# Mutating a nanobody against a thioredoxin-like protein

The target is a thioredoxin-like fold domain-containing protein from Chloroflexota.

Target sequence: MLPLRVYVSATCTVCKYTYELIERLRTIRPDYPVEVIDLDQDSSKRPAFVFGTPTYVVGETVIALGNPELSTLLAWLDHIARVSI

Starting nanobody, numbered sequentially: QVQLQESGGGLVQAGGSLRLSCAASERSSSLRYVGWFRQGPGKEREFAAAIDWRGGDTYYADSVKGRFTISRDNDKNTVYLQMNSLKPDDTAVYYCAALGEVTPGDSGLDYFRFYWGQGTQVTVSS

Backbone model:
């Protein structure tokens, strides 16, 4: 499965809700790989398509800007799991 | 589907100013971020500045903070990069870039697509 990458930063005032959302996701889908990437710790890992935080990415596809509803995020992960080899 | 048209590049003396413009073909309802990347001679392309199209929040690379200001004109669907106190190290091709929302038909989930402009050369002489 392609990992869910979640880009965060220190200037992101809503990223505390990002961490809460990720924890809920890990409870529901403990099998799905999730990577949290803090742009303040390693800005060299910033892909061109990440303009702000939080940004939710699978592969090179941006699936959410800001914090999505949990159900929307789960729908994306189910879709990716279905089409992955 | 989003087309980006840059303008405003050119030659300027160190300490001078330039204003870059980027006109987007799409209205704000599909755009979420518009910004600028730059690539100097022998360097990798790097982020410079961006603006959140809906909320107006701005983001800057450390190398340009305090000298560059990104803004938008809602009436013209245009983003500006005001570059002040220019240094020779600011010499680069400046690319407008955008992230726009895509709503597929009934077969897919909403996602965001990334777009590049063609670039405009900025040269800062000593």
């Amino acid at each position: 499965m392609l990992p869910l990458r979640v880009y965060v930063s220190a200037t992101c005032t809503v990223c505390k809700y990002t961490y809460e959302l990720i924890e809920r996701l890990r409870t529901i889908r403990p099998d799905y790989p999730v990577e949290v990437i803090d742009l303040d710790q390693d800005s060299s890992k910033r892909p061109a398509f990440v303009f702000g935080t939080p940004t939710y990415v699978v592969g090179e596809t941006v699936i959410a800007l800001g914090n999505p509803e949990l159900s929307t995020l789960l729908a994306w992960l189910d879709h990716i799991a279905r089409v992955s080899i | 589907q989003v087309q980006l048209q840059e303008s405003g590049g050119g030659l300027v003396q160190a300490g001078g100013s330039l204003r870059l413009s980027c006109a987007a073909s799409e209205r704000s309802s599909s755009l979420r971020y518009v910004g600028w990347f730059r690539q100097g001679p022998g360097k990798e392309r790097e982020f410079a500045a961006a603006i959140d199209w809906r909320g107006g929040d701005t983001y800057y690379a450390d190398s340009v903070k305090g000298r560059f200001t990104i803004s938008r004109d809602n009436d013209k669907n245009t983003v500006y990069l005001q570059m002040n106190s220019l240094k020779p190290d600011d010499t680069a091709v400046y690319y407008c870039a955008a992230l726009g929302e895509v709503t597929p038909g009934d077969s897919g989930l909403d996602y965001f697509r990334f777009y590049w402009g063609q670039g405009t050369q900025v040269t800062v002489s000593s």

All structures and effects described here are computed, not measured, and real binding may differ.

## Step 1: R32→F

Problem: What happens when the nanobody's CDR1 takes R32→F?

Solution: Predicted binding is sharply reduced. R32 rests against target L65, but with phenylalanine the complex cannot be modelled reliably. An aromatic ring might seem a natural partner for leucine, so the arginine's flexibility or charge may matter here. The starting design remains the baseline.

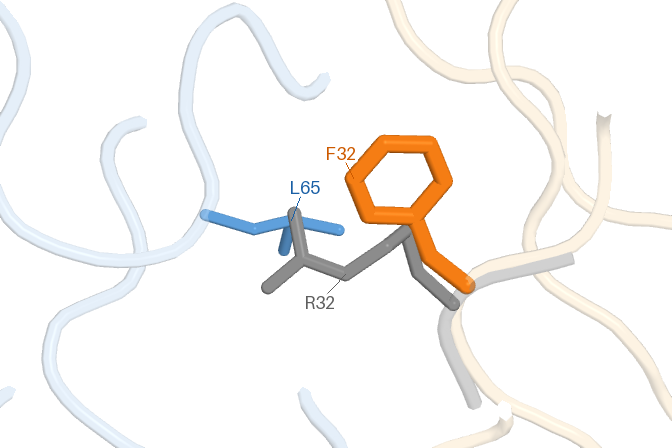
R32→F beside target L65, with the old side chain gray, the new one orange and the target blue. In every panel, a dashed line is a polar contact in that particular model; the description keeps to bonds found in a majority of the models.

## Step 2: Y59→R, L99→Y, F114→Y

Problem: How does the nanobody fare with Y59→R in CDR2, plus L99→Y and F114→Y in CDR3?

Solution: It is predicted to bind far more weakly, and its placement becomes uncertain. Y59 touches target G52, while L99 and F114 both meet target F51. New hydroxyls may suit that nonpolar patch poorly, but no single mutation can be blamed. All are discarded.

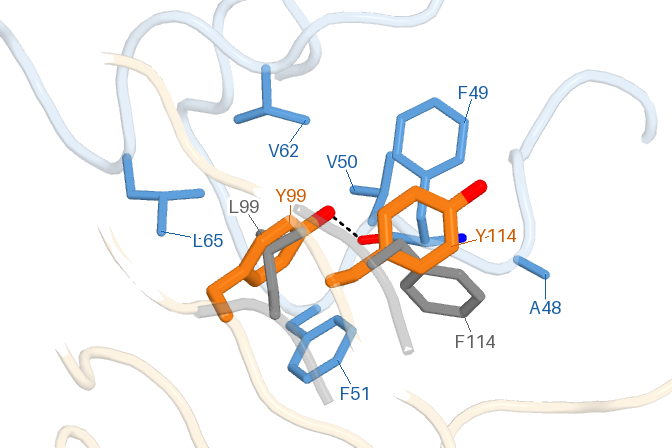
L99→Y and F114→Y near target A48, F49, F51, V62 and L65.

## Step 3: Y33→M, A97→Y, F112→Y

Problem: What follows from Y33→M in CDR1, with A97→Y and F112→Y in CDR3?

Solution: The predicted effect is strongly negative, and no dependable complex emerges. In the baseline, Y33 covers target F51, G52 and L65, A97 grazes F51, and F112 lies along target V62 through L65. Losing a ring at 33 or adding one at 97 could upset the fit around F51. The baseline stays.

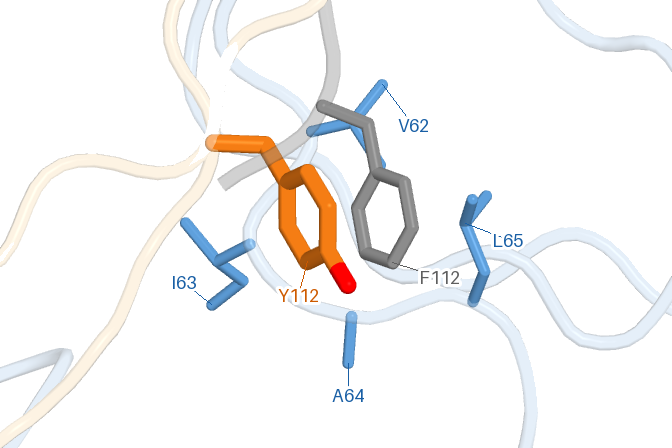
F112→Y beside target V62, I63, A64 and L65.

## Step 4: D110→T

Problem: Does D110→T in CDR3 make a difference?

Solution: Predicted binding is improved. Both residues hydrogen-bond to target W76 through their backbone, so the contacts do not explain the gain. Removing a charge or adding a β-branched side chain may favor the loop's bound shape. T110 joins the baseline.

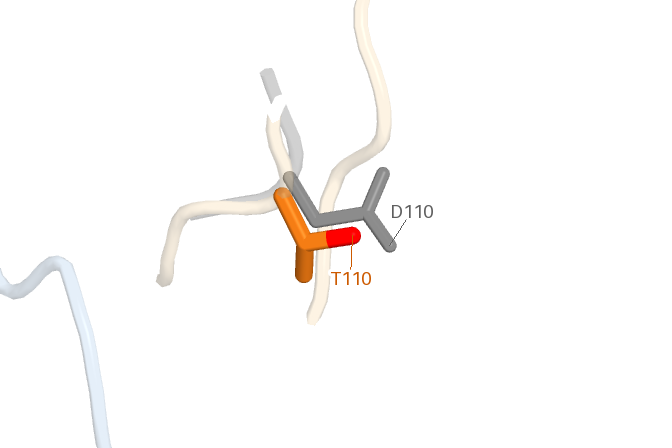
D110→T, with no target residue near enough to draw.

## Step 5: F114→T

Problem: What does F114→T do in CDR3?

Solution: It is expected to enhance affinity. F114 touches target A48, F49 and F51, whereas threonine reaches only F51. Meanwhile, contacts seen in the starting design return: nanobody Y33 and Y59 meet target G52, and framework F47 meets target R46. The smaller side chain may let the whole nanobody settle better. T114 is carried forward.

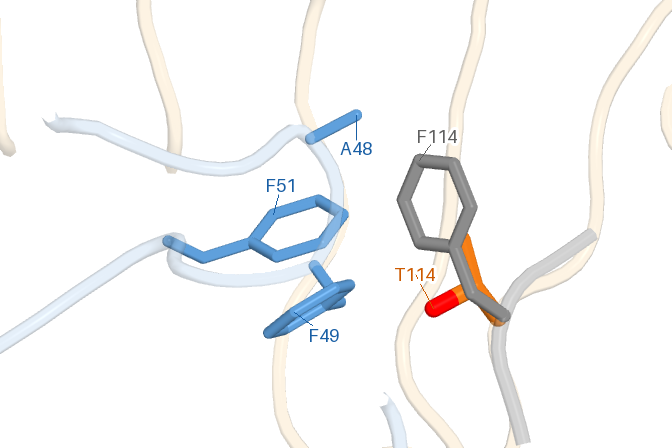
F114→T near target A48, F49 and F51.

## Step 6: A98→P, L109→Y, T110→L

Problem: How does CDR3 respond to A98→P, L109→Y and T110→L?

Solution: The trio is predicted to diminish binding greatly, leaving no trustworthy placement. A98 only brushes target F51, but L109 sits against the helix bearing target A75, W76 and H79, and T110 bonds to W76. Proline could distort the loop, or tyrosine could crowd the helix. None is kept.

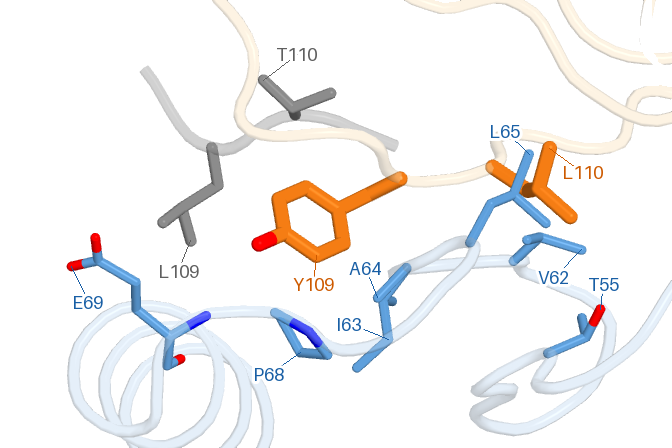
L109→Y and T110→L laid onto the earlier design's pose, with target T55, V62 through L65, P68 and E69.

## Step 7: T103→I

Problem: What comes of T103→I in CDR3?

Solution: Predicted binding is essentially unchanged. Neither residue makes lasting contact with the target, so the added hydrophobic surface apparently has nothing to bury against. The baseline keeps T103.

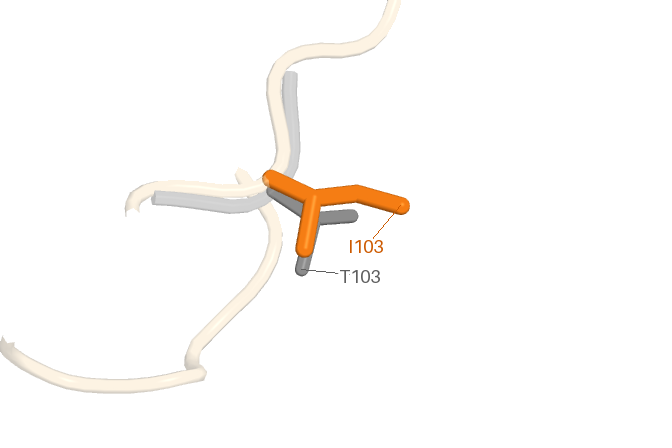
T103→I, with no target residue in drawing range.

## Step 8: E101→S

Problem: Does E101→S in CDR3 alter binding?

Solution: The predicted effect is about neutral. Glutamate and serine both stay clear of the target, which suggests that this charge contributes little. E101 stays.

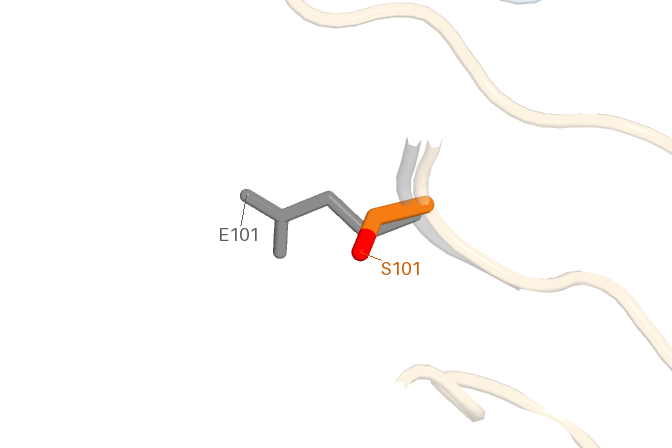
E101→S, with no target residue close enough to show.

## Step 9: P104→D, Y111→K, F112→Y

Problem: What happens when CDR3 combines P104→D, Y111→K and F112→Y?

Solution: The nanobody is predicted to bind more tightly. D104 reaches target W76, which proline did not, and nanobody S107 replaces L109 against target H79. K111 keeps the contacts with target T61 and W76, plausibly through its long aliphatic stem. Y112 preserves the backbone-to-backbone hydrogen bond with target V62 and still spans V62 through L65.

Removing proline may let the loop adjust to the helix, though the credit cannot be divided. All three enter the baseline. Since Y112 is tolerated here, suspicion for step 3 shifts toward M33 or Y97.

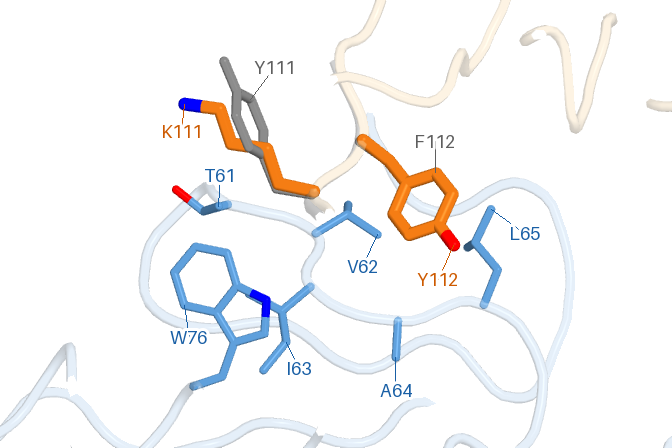
F112→Y and Y111→K beside target T61 through L65 and W76.

## Step 10: R32→F, D104→L, Y112→F

Problem: What if R32→F in CDR1 accompanies D104→L and Y112→F in CDR3?

Solution: Predicted binding is greatly reduced. Each new residue keeps its predecessor's partners: target L65 for F32, W76 for L104, and V62 through L65 for F112. Target H79 passes from nanobody S107 back to L109. These contacts explain little, but F32 is a suspect given its effect alone in step 1. The baseline holds.

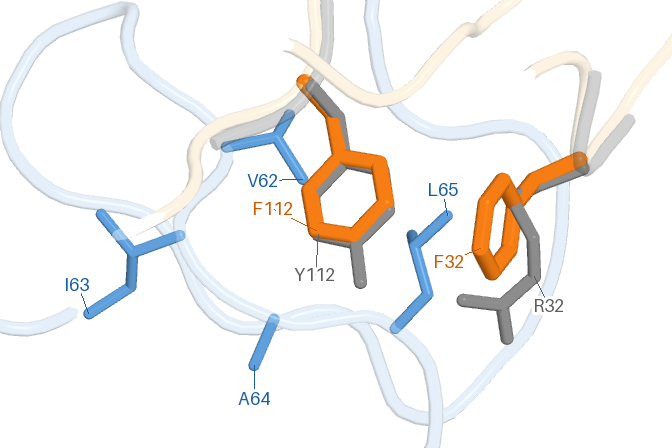
Y112→F and R32→F near target V62 through L65.

## Step 11: R32→E, D52→N, L99→R

Problem: How do R32→E, D52→N and L99→R, one in each CDR, work together?

Solution: They are expected to reduce affinity severely. E32 still touches target L65, and nanobody position 52 stays off the interface. R99 gains contact with target F49 and a hydrogen bond to its backbone, and keeps F51, but gives up L65. Placing a charge in this nonpolar patch may cost more than the bond repays, and the charge reversal at 32 could also hurt. All are dropped.

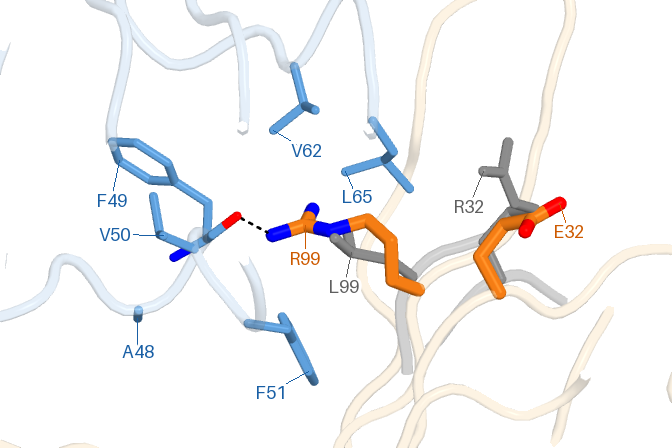
L99→R and R32→E near target A48, F49, F51, V62 and L65.

## Step 12: Y112→V

Problem: What is the effect of Y112→V in CDR3?

Solution: The nanobody is predicted to bind much more weakly. Valine retains the backbone bond to target V62 and touches V62 and L65, but loses I63 and A64. Nanobody T114 also parts from target F51. The backbone bond evidently is not enough, and a broad ring seems necessary to cover this strand. Y112 remains.

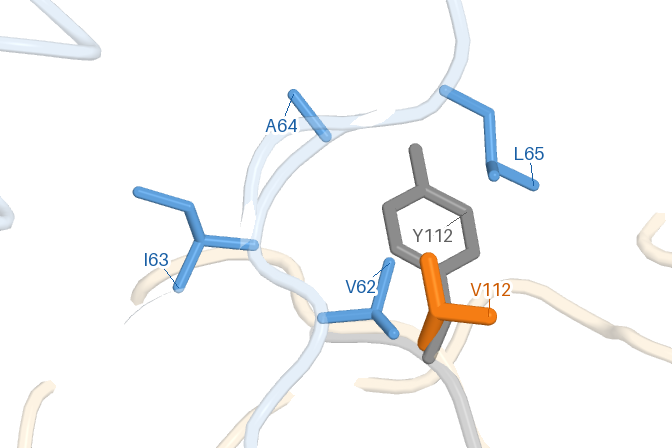
Y112→V against target V62, I63, A64 and L65.

## Step 13: T103→V

Problem: How does T103→V in CDR3 compare with the baseline?

Solution: Predicted binding stays about level. Valine swaps threonine's hydroxyl for a methyl group and, like isoleucine earlier, finds no stable partner on the target. T103 is retained.

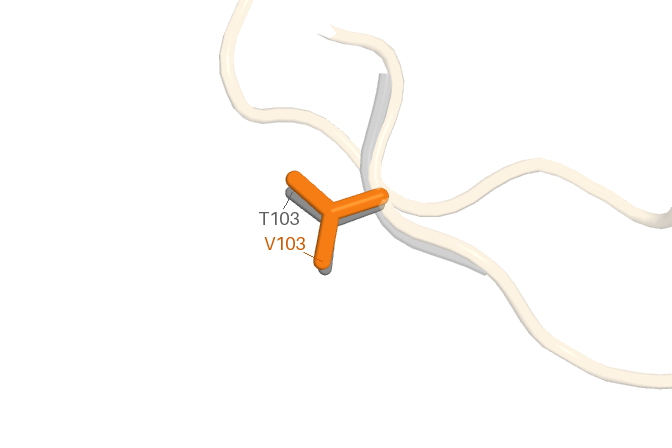
T103→V, with no target residue near enough to appear.

## Step 14: R54→N, G100→L, R113→K

Problem: What results from R54→N in CDR2, with G100→L and R113→K in CDR3?

Solution: The set is predicted to boost binding. None of these positions consistently touches the target before or after, so contacts offer no explanation. Replacing glycine might stiffen CDR3, but that is conjecture. All three pass into the baseline.

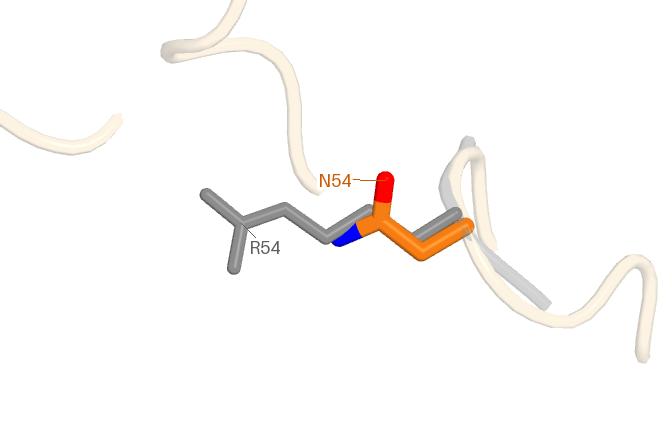
R54→N, with no target residue within drawing distance.

## Step 15: A97→F, L99→V, K111→Y

Problem: How does CDR3 fare with A97→F, L99→V and K111→Y?

Solution: The predicted effect is heavily negative. F97 touches target F51 as alanine did, and Y111 keeps target T61 and W76, but the shorter V99 hardly reaches F51 and L65. Nanobody L109 regains target H79, while R32, Y33 and F47 lose target L65, G52 and R46, respectively. Extra bulk at 97 and shorter reach at 99 may together unseat the nanobody. The baseline stands.

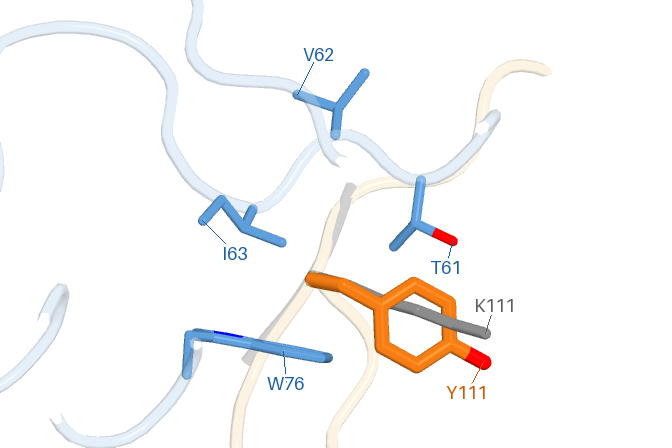
K111→Y near target T61, V62, I63 and W76.

## Step 16: T110→I

Problem: What does T110→I change in CDR3?

Solution: Predicted binding is practically unchanged. The backbone bond to target W76 persists, so threonine's hydroxyl appears dispensable. Both residues are uncharged and β-branched, consistent with either reading of step 4. T110 stays.

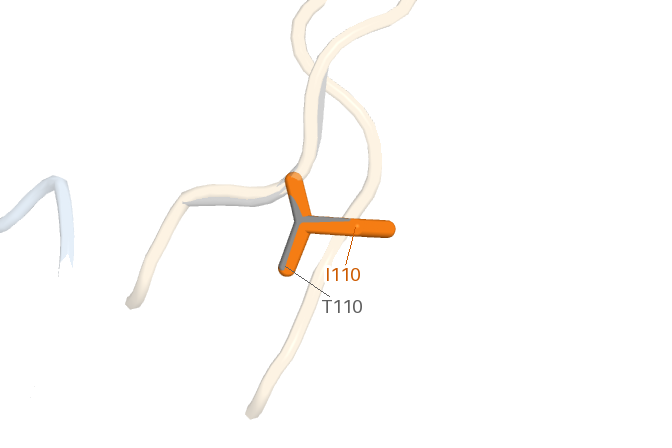
T110→I, with no target residue close enough to draw.

## The resulting nanobody

The best design is the baseline from step 14, carrying R54→N, G100→L, P104→D, D110→T, Y111→K, F112→Y, R113→K and F114→T. Its interface is modelled with confidence, and it is predicted to bind far more tightly than the starting design.

Final sequence: QVQLQESGGGLVQAGGSLRLSCAASERSSSLRYVGWFRQGPGKEREFAAAIDWNGGDTYYADSVKGRFTISRDNDKNTVYLQMNSLKPDDTAVYYCAALLEVTDGDSGLTKYKTYWGQGTQVTVSS

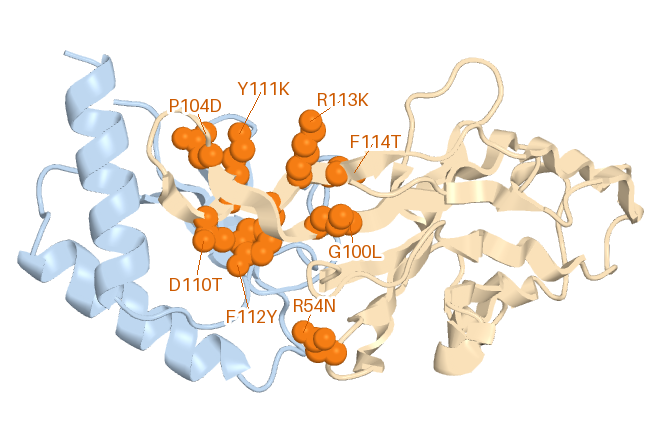
The whole final complex, with the target pale blue, the nanobody pale orange and the mutated side chains as orange spheres.

## What this target wants

Around target F51 and L65, the predictions favor a largely nonpolar cradle: aromatic Y33, F37 and F47, small A50 and A97, and leucine at 99. Arginine is preferred at nanobody position 32, and threonine beats phenylalanine at 114. At the edge, nanobody Y59 touches target G52 and hydrogen-bonds to the backbone of T53.

Along target V62 through L65, they favor an aromatic residue at nanobody position 112, with its backbone bonded to V62. At the helix, the favored design surrounds target W76 with D104, L109, K111 and the backbone of residue 110, where threonine or isoleucine serves. Nanobody S107 touches target H79, and D106 hydrogen-bonds to it.

The predictions argue most directly against phenylalanine at nanobody position 32 and valine at 112. Large rings at 97 and replacements for L99 also look risky, though they appear only in combinations. The mutations tried at 101 and 103 offer no predicted gain.